# Fitting an antibody to a Sporomusa STAS domain

How can an antibody grip a surface that mixes acidic, basic and greasy side chains? Covering nonpolar groups is generally rewarding, but burying a charge without a partner is costly. This site on a STAS domain-containing protein from Sporomusa presents both situations. All structures and effects described here come from computation, not experiment.

Target: MTLQIRSNEEKVDLLIEGDIYEEHAECLRDMTFSYARRGIKKLDIQLCSTYYISSKGKQCLRLMKDTLDGQGVQVLFKPKL

Starting antibody: VH: QVQLQQSGADLVRPGASVKLSCTASGFTVSGYYMHWVKQRPEQGLEWIGRIFLKSGDTKYAPKFQDKATLTADTSSNTAYLQLSSLTSEDTAVYYCGRGWSLYSWGQGTTLTVSS VL: DIVMTQSQKLMSTSVGDRVSITCKASQIVNQLVAWYQQKPGQSPKPLIYLADTRHTGVPDRFTGSGSGTDFTLTINNVQSDDLADYFCLQFGALPATFGAGTKLELK

The two are predicted to dock like this:
């Protein structure tokens, strides 16, 4: 997995390349929570060449999105999970 | 709680090879990275490389590309650091660490290379 | 390789003081910086990750700040137990690289 970050004051774009396992999902969760604490309201997560997401990884990402939605932070996956 | 237990101190001759181990307990490590770090008093902390335990995929700092070989045995939750062609510059404490920002550290293994 | 510079190698302080330890990256690393405490004979202890997030069990008198290239670890109300070496790490680019450390001692 590789991660590229593009950001401005309103929005963060995360470009993820490759398969997602437990650590990758946890890193993404911690990163998005960090951005939310810094006032970011919109996070776009683009999945490129992602052939496999582990079941624990997928659960982590879904919980992350639900938590941030509850805080008024929009998380959009491309493609949808 | 994650614990990382490293192999004991080692004293070796120049030119030899050594294989250091790091065993994780308290979780299954296959979906995680294990990192290795070298520490010398005057050179500080140096990142050696990492291994993704499920696939065996490795990345090395350029300085250690020809010195270090990282391997893993997921059935025993153990990562290994092999150091080759040992010189006095390899005398150091070696740490294993878990997570992309090194959330957990082993206790360290002291390696002494002495003629 | 990204160089992490801790310009202060040694800082003298007193119990109860506020101390700021700085770390500067030679390139942008966003918030991908961690801080560690190390005492003689011990492995590094994680304090802060993602520049500002305390690790579990770390007292809230330790705070981290910064993004981009300039990072600060601040210790409020310094205690004698805080006398140690402090290192930054960037993990935003490979190879990951550490600062040379800042030793905190009593006056």
């Amino acid at each position: 997995m590789t991660l590229q970050i593009r950001s401005n004051e309103e929005k963060v774009d995360l470009l993820i390349e490759g398969d997602i396992y437990e650590e990758h999902a946890e890193c993404l969760r911690d990163m998005t929570f960090s951005y939310a604490r810094r006032g970011i309201k919109k996070l776009d997560i683009q999945l490129c060449s992602t052939y496999y997401i582990s079941s624990k990884g997928k659960q982590c990402l879904r919980l992350m999105k639900d938590t941030l939605d509850g805080q008024g932070v929009q998380v959009l996956f491309k493609p949808k999970l | 709680q994650v614990q990382l237990q490293q192999s004991g101190a080692d004293l070796v001759r120049p030119g030899a090879s050594v294989k250091l181990s790091c065993t994780a307990s308290g979780f299954t490590v296959s979906g995680y990275y294990m990192h290795w770090v070298k520490q010398r008093p005057e050179q500080g902390l140096e990142w050696i490389g990492r291994i993704f335990l499920k696939s065996g995929d490795t990345k090395y700092a350029p300085k250690f590309q020809d010195k270090a070989t990282l391997t893993a045995d997921t059935s025993s939750n153990t990562a290994y650091l092999q150091l080759s062609s040992l010189t006095s510059e390899d005398t150091a404490v070696y740490y294993c660490g878990r997570g992309w920002s090194l959330y957990s550290w082993g206790q360290g293994t002291t390696l002494t290379v002495s003629s | 390789d990204i160089v992490m510079t801790q310009s202060q190698k040694l800082m003298s302080t007193s119990v109860g003081d506020r101390v700021s330890i700085t770390c500067k990256a030679s390139q942008i690393v966003n918030q991908l910086v961690a801080w560690y405490q190390q005492k003689p004979g011990q492995s590094p202890k994680p304090l802060i990750y993602l520049a500002d997030t305390r690790h579990t069990g770390v007292p809230d008198r330790f705070t981290g700040s910064g993004s981009g290239t300039d990072f600060t670890l601040t210790i409020n109300n310094v205690q004698s137990d805080d006398l140690a070496d402090y290192f930054c790490l960037q993990f935003g680019a490979l190879p990951a690289t550490f600062g040379a450390g800042t030793k905190l001692e009593l006056k």

Numbering is sequential along each chain. Each mutant is made from, and compared with, the best design so far, called the template.

## The charged patches and the strand

Q: Heavy Tyr32 lies against the target's Glu22, Glu23 and Glu26, hydrogen-bonding to Glu26. Light Asp52 forms a salt bridge with target Arg38. What do heavy Y32R and light D52E do?

A: The mutant scores about level with the template, which stays. Arg32 touches Glu23 and pairs with Glu26, while Glu52 keeps the Arg38 bridge. The new charge pair may simply offset the lost ring contact.

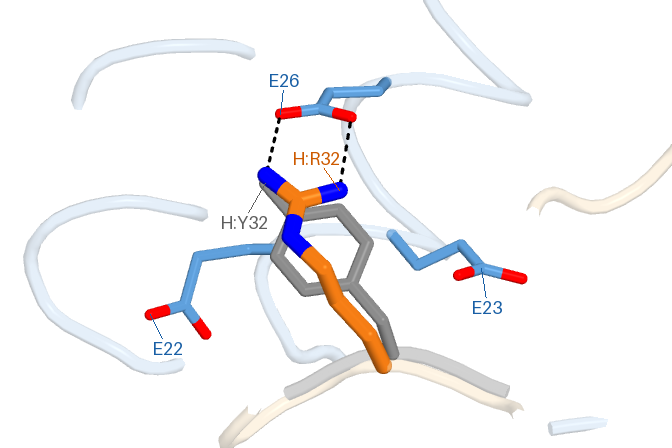
Heavy Y32R beside target Glu22, Glu23 and Glu26, with the old side chain gray, the new one orange and target residues blue. Dashes in these pictures mark polar contacts in a single prediction; the discussion ignores those that don't recur across predictions.

Q: Light Gly92 and Ala93, in CDR-L3, make no lasting target contact. How does light G92L with A93S fare?

A: The pair is computed to be favorable and enters the template. Leu92 just reaches the target's strand residue Ile5, and Ser93 makes no steady contact. A little nonpolar burial may help, though so faint a contact explains little.

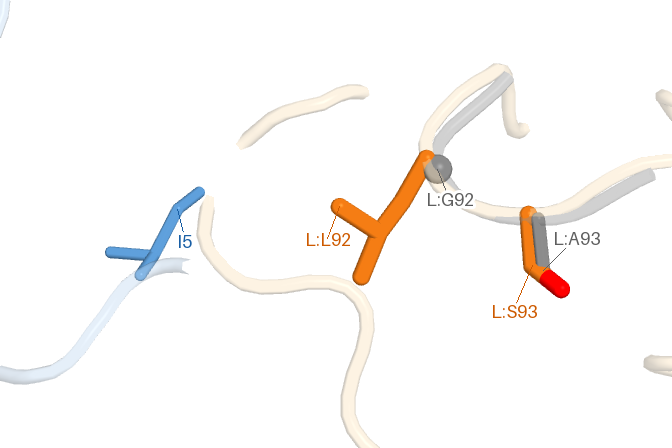
Light G92L and A93S near target Ile5.

Q: Light Tyr49 rests on target Asp30, light Thr53 hydrogen-bonds to Arg37, and light Leu92 grazes Ile5. What follows from light Y49L, T53V and L92K?

A: This mutant scores below the template. Leu49 and Lys92 lose contact, and Val53, lacking a hydroxyl, only brushes Arg37. Any of these losses could contribute.

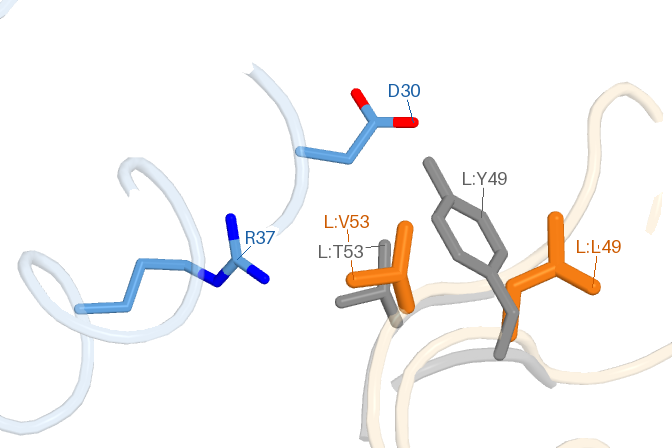
Light T53V and Y49L with target Asp30 and Arg37.

## Around the target's Glu23

Q: Heavy Tyr33 contacts and hydrogen-bonds to target Glu23 and His24, heavy Phe52 leans on Tyr21 and His24, and heavy Gly99 skims Glu23. What about heavy Y33L, F52A and G99S?

A: Together they are computed to be strongly unfavorable. Leu33 touches Tyr21 and Glu23, Ala52 retains Tyr21, and Ser99 gains a backbone hydrogen bond to Glu23. Neither Leu33 nor Ala52 holds His24, suggesting that the rings supply a fit that smaller groups cannot.

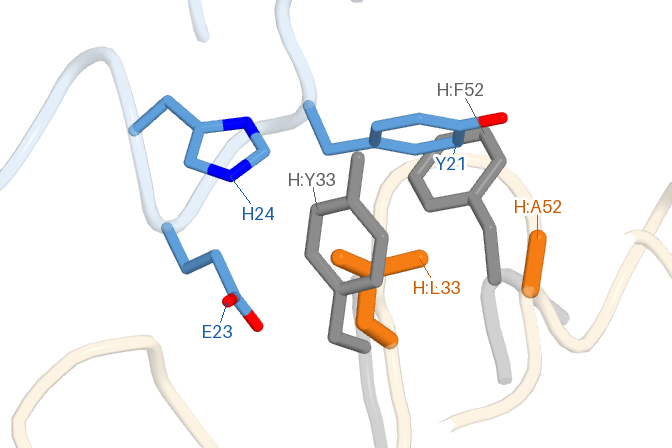
Heavy Y33L and F52A with target Tyr21, Glu23 and His24, the old binder laid onto the new pose.

Q: Heavy Tyr32 still meets the target's glutamates, and light Asp52 now bridges both Arg37 and Arg38. How does heavy Y32N with light D52E compare?

A: It falls far below the template, and its placement is too uncertain to assign contacts. D52E was tolerated alongside Y32R, so suspicion falls on the short, neutral Asn32, although the template has changed since then.

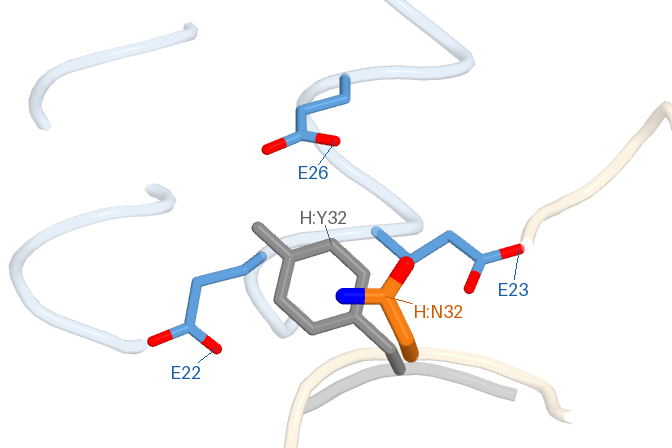
Heavy Y32N near target Glu22, Glu23 and Glu26, the mutant laid onto the earlier design's pose.

Q: With heavy Tyr32 bonded to target Glu26 and light Thr53 to Arg37, what is the effect of heavy Y32H and light T53D?

A: The effect is computed to be unfavorable. His32 keeps only Glu23, perhaps because it is too short to reach Glu26. Asp53 hardly meets Arg37, so opposite charges alone do not guarantee a salt bridge.

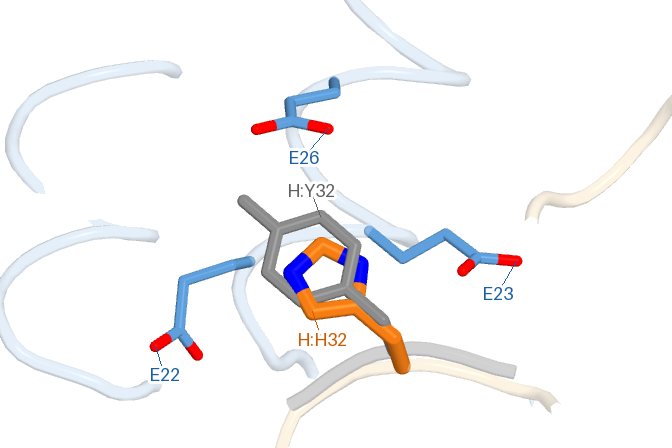
Heavy Y32H with target Glu22, Glu23 and Glu26.

## The rim and the nonpolar center

Q: Heavy Ser55 has no steady contact, and light Asn30 only brushes target Ile5 and Tyr35. What happens with heavy S55A and light N30H?

A: The mutant scores above the template and replaces it. Ala55 settles against target Tyr21 and His30 against Ile5, plausibly covering more nonpolar surface at both edges. Heavy Lys54 gains a backbone hydrogen bond to Tyr21, and heavy Asp57 bonds to the Met1 backbone. Heavy Tyr32 gives up its Glu26 bond, which therefore seems dispensable.

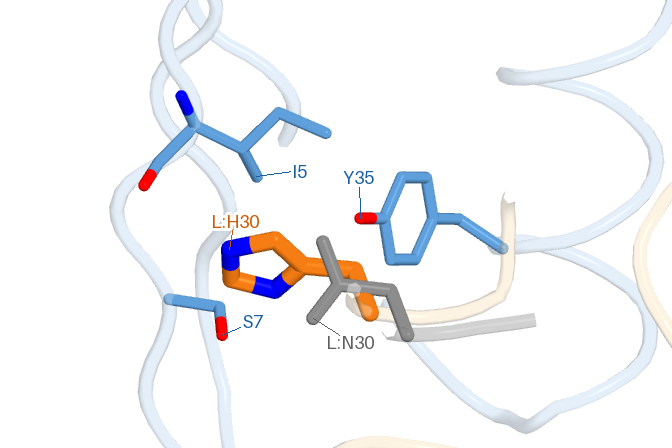
Light N30H with target Ile5, Ser7 and Tyr35.

Q: Heavy Lys54 lies along target Tyr21. Heavy Trp100 covers Met1, Leu3, Cys27 and Met31, with a backbone hydrogen bond to Glu23. Light Phe91 has no steady contact. What comes of heavy K54L and W100F with light F91Y?

A: The combination is computed to be favorable and becomes the template. Leu54 preserves the Tyr21 contacts, Phe100 keeps everything except Met31, and Tyr91 stays off the target. The contacts do not explain the gain, though leucine may suit Tyr21 by covering it without a charge.

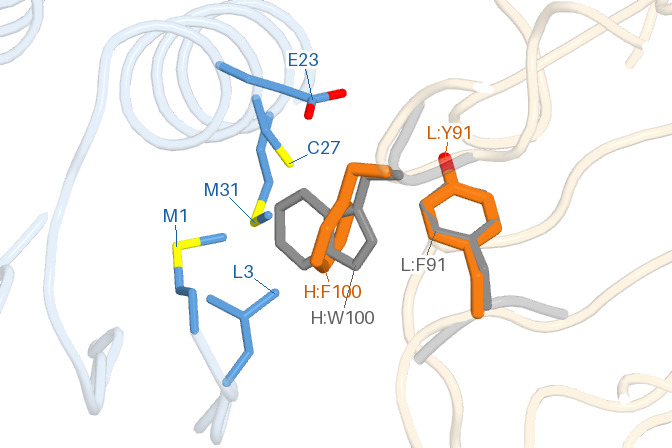
Heavy W100F and light F91Y with target Met1, Leu3, Glu23, Cys27 and Met31.

Q: Heavy Phe100 sits against target Met1, Leu3 and Cys27, light Tyr49 skims Asp30, and light Leu92 rests on Ile5. Where do heavy F100V, light Y49V and light L92R leave the design?

A: They leave it far below the template. Val100 touches Glu23 and Cys27 but misses Met1 and Leu3, Val49 loses contact, and Arg92 only grazes Ile5. Heavy Tyr33, Arg50 and Asp57 all lose their hydrogen bonds to the Met1 backbone. A large ring at position 100 may help hold that terminus in place.

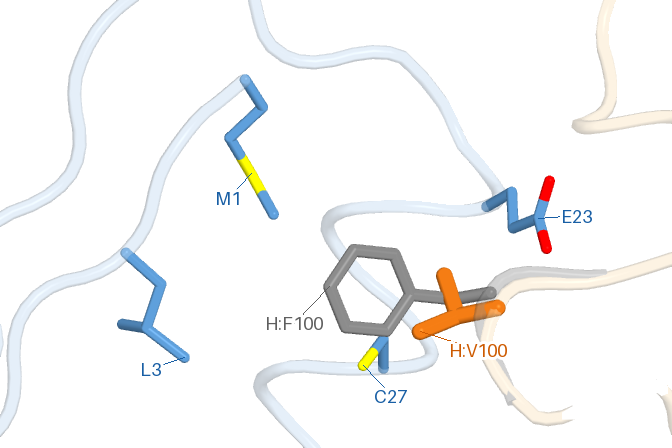
Heavy F100V with target Met1, Leu3, Glu23 and Cys27.

## The target's arginine pair

Q: Heavy Gly31 skims target Glu23, while light Asp52 pairs with Arg37 and Arg38. How do heavy G31S and light D52P fare?

A: They are computed to be unfavorable. Ser31 adds no contact, Pro52 merely brushes Arg38, and light Thr53 loses its Arg37 bond. Removing the arginines' countercharge is the likely cost.

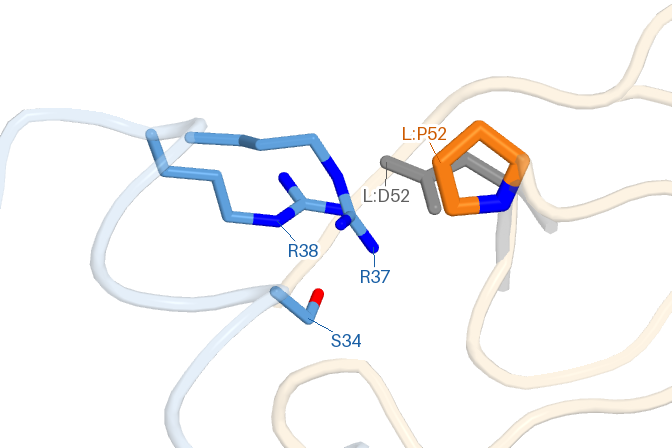
Light D52P with target Ser34, Arg37 and Arg38.

Q: Heavy Leu54 lies on target Tyr21 and bonds to it through the backbone, and light Asp52 bridges the arginines. What do heavy L54G and light D52A yield?

A: They yield a mutant scoring far below the template. Gly54 lets go of Tyr21, and Ala52 scarcely reaches Arg38. Both ends of the interface lose contacts, and the cost cannot be divided between them.

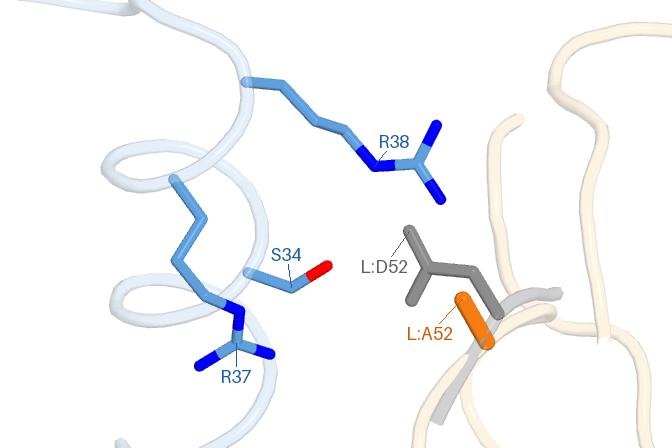
Light D52A with target Ser34, Arg37 and Arg38.

## The target's amino terminus and helix face

Q: Heavy Arg50 hydrogen-bonds to the backbone of target Met1, and light Leu50 lies across Asp30 and Met31. What results from heavy R50K and light L50I?

A: The result is computed to be strongly unfavorable. Lys50 loses Met1, perhaps lacking arginine's reach and bonding geometry. Ile50 keeps its neighbors, but heavy Phe100 slips from Leu3 and light Leu92 from Ile5. Even conservative mutations can apparently disturb the wider fit.

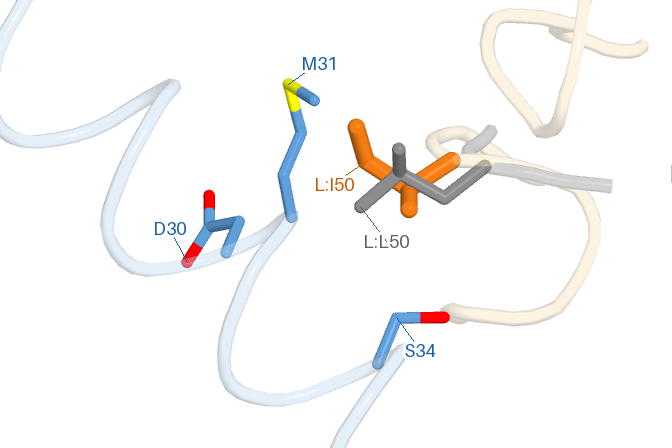
Light L50I with target Asp30, Met31 and Ser34.

Q: Light Leu50 covers target Asp30 and Met31, and light Leu92 covers Ile5. How does light L50E with L92H compare?

A: It scores far below the template, with no reliable placement on the target. Repulsion between Glu50 and Asp30 is plausible, but His92 may share the blame.

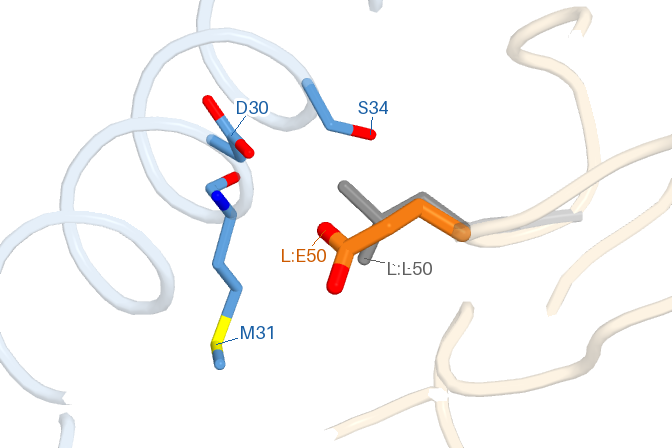
Light L50E near target Asp30, Met31 and Ser34, the mutant laid onto the earlier design's pose.

Q: Heavy Ala55 touches target Tyr21, heavy Gly99 skims Glu23, and heavy Phe100 contacts Met1, Leu3 and Cys27. What do heavy A55S, G99R and F100S do?

A: They are computed to be unfavorable. Ser55 leaves Tyr21, Arg99 forms no salt bridge, and Ser100 keeps only the backbone bond to Glu23. Heavy Tyr32 regains Glu22 and Glu26, which may partly offset the lost nonpolar contacts.

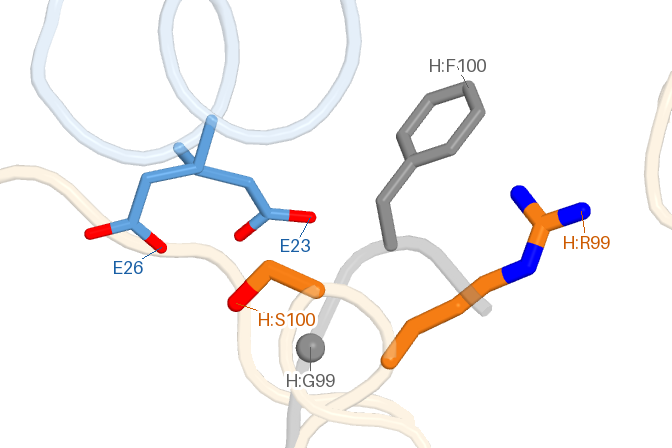
Heavy F100S and G99R with target Glu23 and Glu26, the old binder laid onto the new pose.

Q: Heavy Tyr33 hydrogen-bonds to target Met1, Glu23 and His24, heavy Phe100 meets Met1, Leu3 and Cys27, and light Leu50 spans Asp30 and Met31. What about heavy Y33F and F100Y with light L50V?

A: The mutant lands far below the template. Phe33 still touches His24 but no longer bonds to it or to Met1. Tyr100 loses Leu3 and the Glu23 bond, while Val50 keeps its neighbors. Heavy Arg50 and Asp57 also release Met1. A hydroxyl seems useful at position 33 and may be unwelcome at 100.

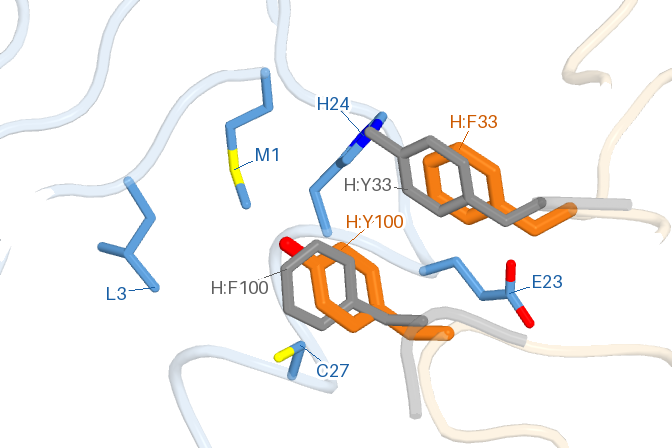
Heavy F100Y and Y33F with target Met1, Leu3, Glu23, His24 and Cys27.

## What this target wants

The best design carries heavy K54L, S55A and W100F with light N30H, F91Y, G92L and A93S. It scores far above the start, and its interface is predicted with confidence.

Best design: VH: QVQLQQSGADLVRPGASVKLSCTASGFTVSGYYMHWVKQRPEQGLEWIGRIFLLAGDTKYAPKFQDKATLTADTSSNTAYLQLSSLTSEDTAVYYCGRGFSLYSWGQGTTLTVSS VL: DIVMTQSQKLMSTSVGDRVSITCKASQIVHQLVAWYQQKPGQSPKPLIYLADTRHTGVPDRFTGSGSGTDFTLTINNVQSDDLADYFCLQYLSLPATFGAGTKLELK

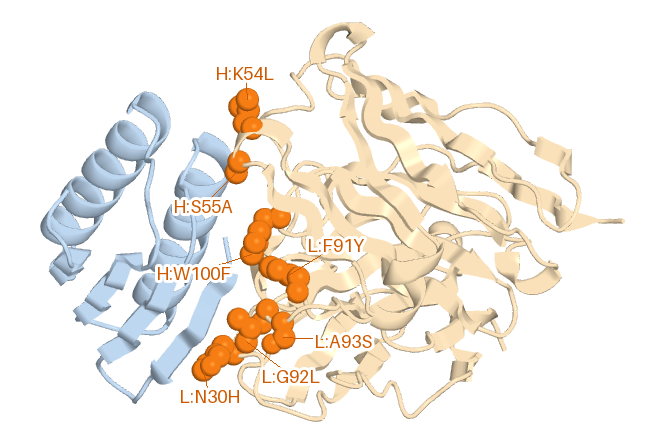
The whole complex, with the target pale blue, the binder pale orange and side chains that differ from the start as orange spheres.

Because the mutations came in groups, individual preferences remain inferences. The predictions favor phenylalanine at heavy 100 against the target's Met1, Leu3 and Cys27, with heavy Tyr33, Arg50 and Asp57 bonding to the Met1 backbone. They favor tyrosine or arginine at heavy 32 near Glu23, rings at heavy 33 and 52 around His24, and nonpolar heavy Leu54 and Ala55 beside Tyr21.

On the light chain, they favor His30 and Leu92 against target Ile5, Leu50 over Asp30 and Met31, and an acid at 52 with Thr53 facing the arginines. They disfavor shrinking the central aromatics, removing heavy Tyr33's hydroxyl, neutralizing light 52, and placing charges at light 50 or 92.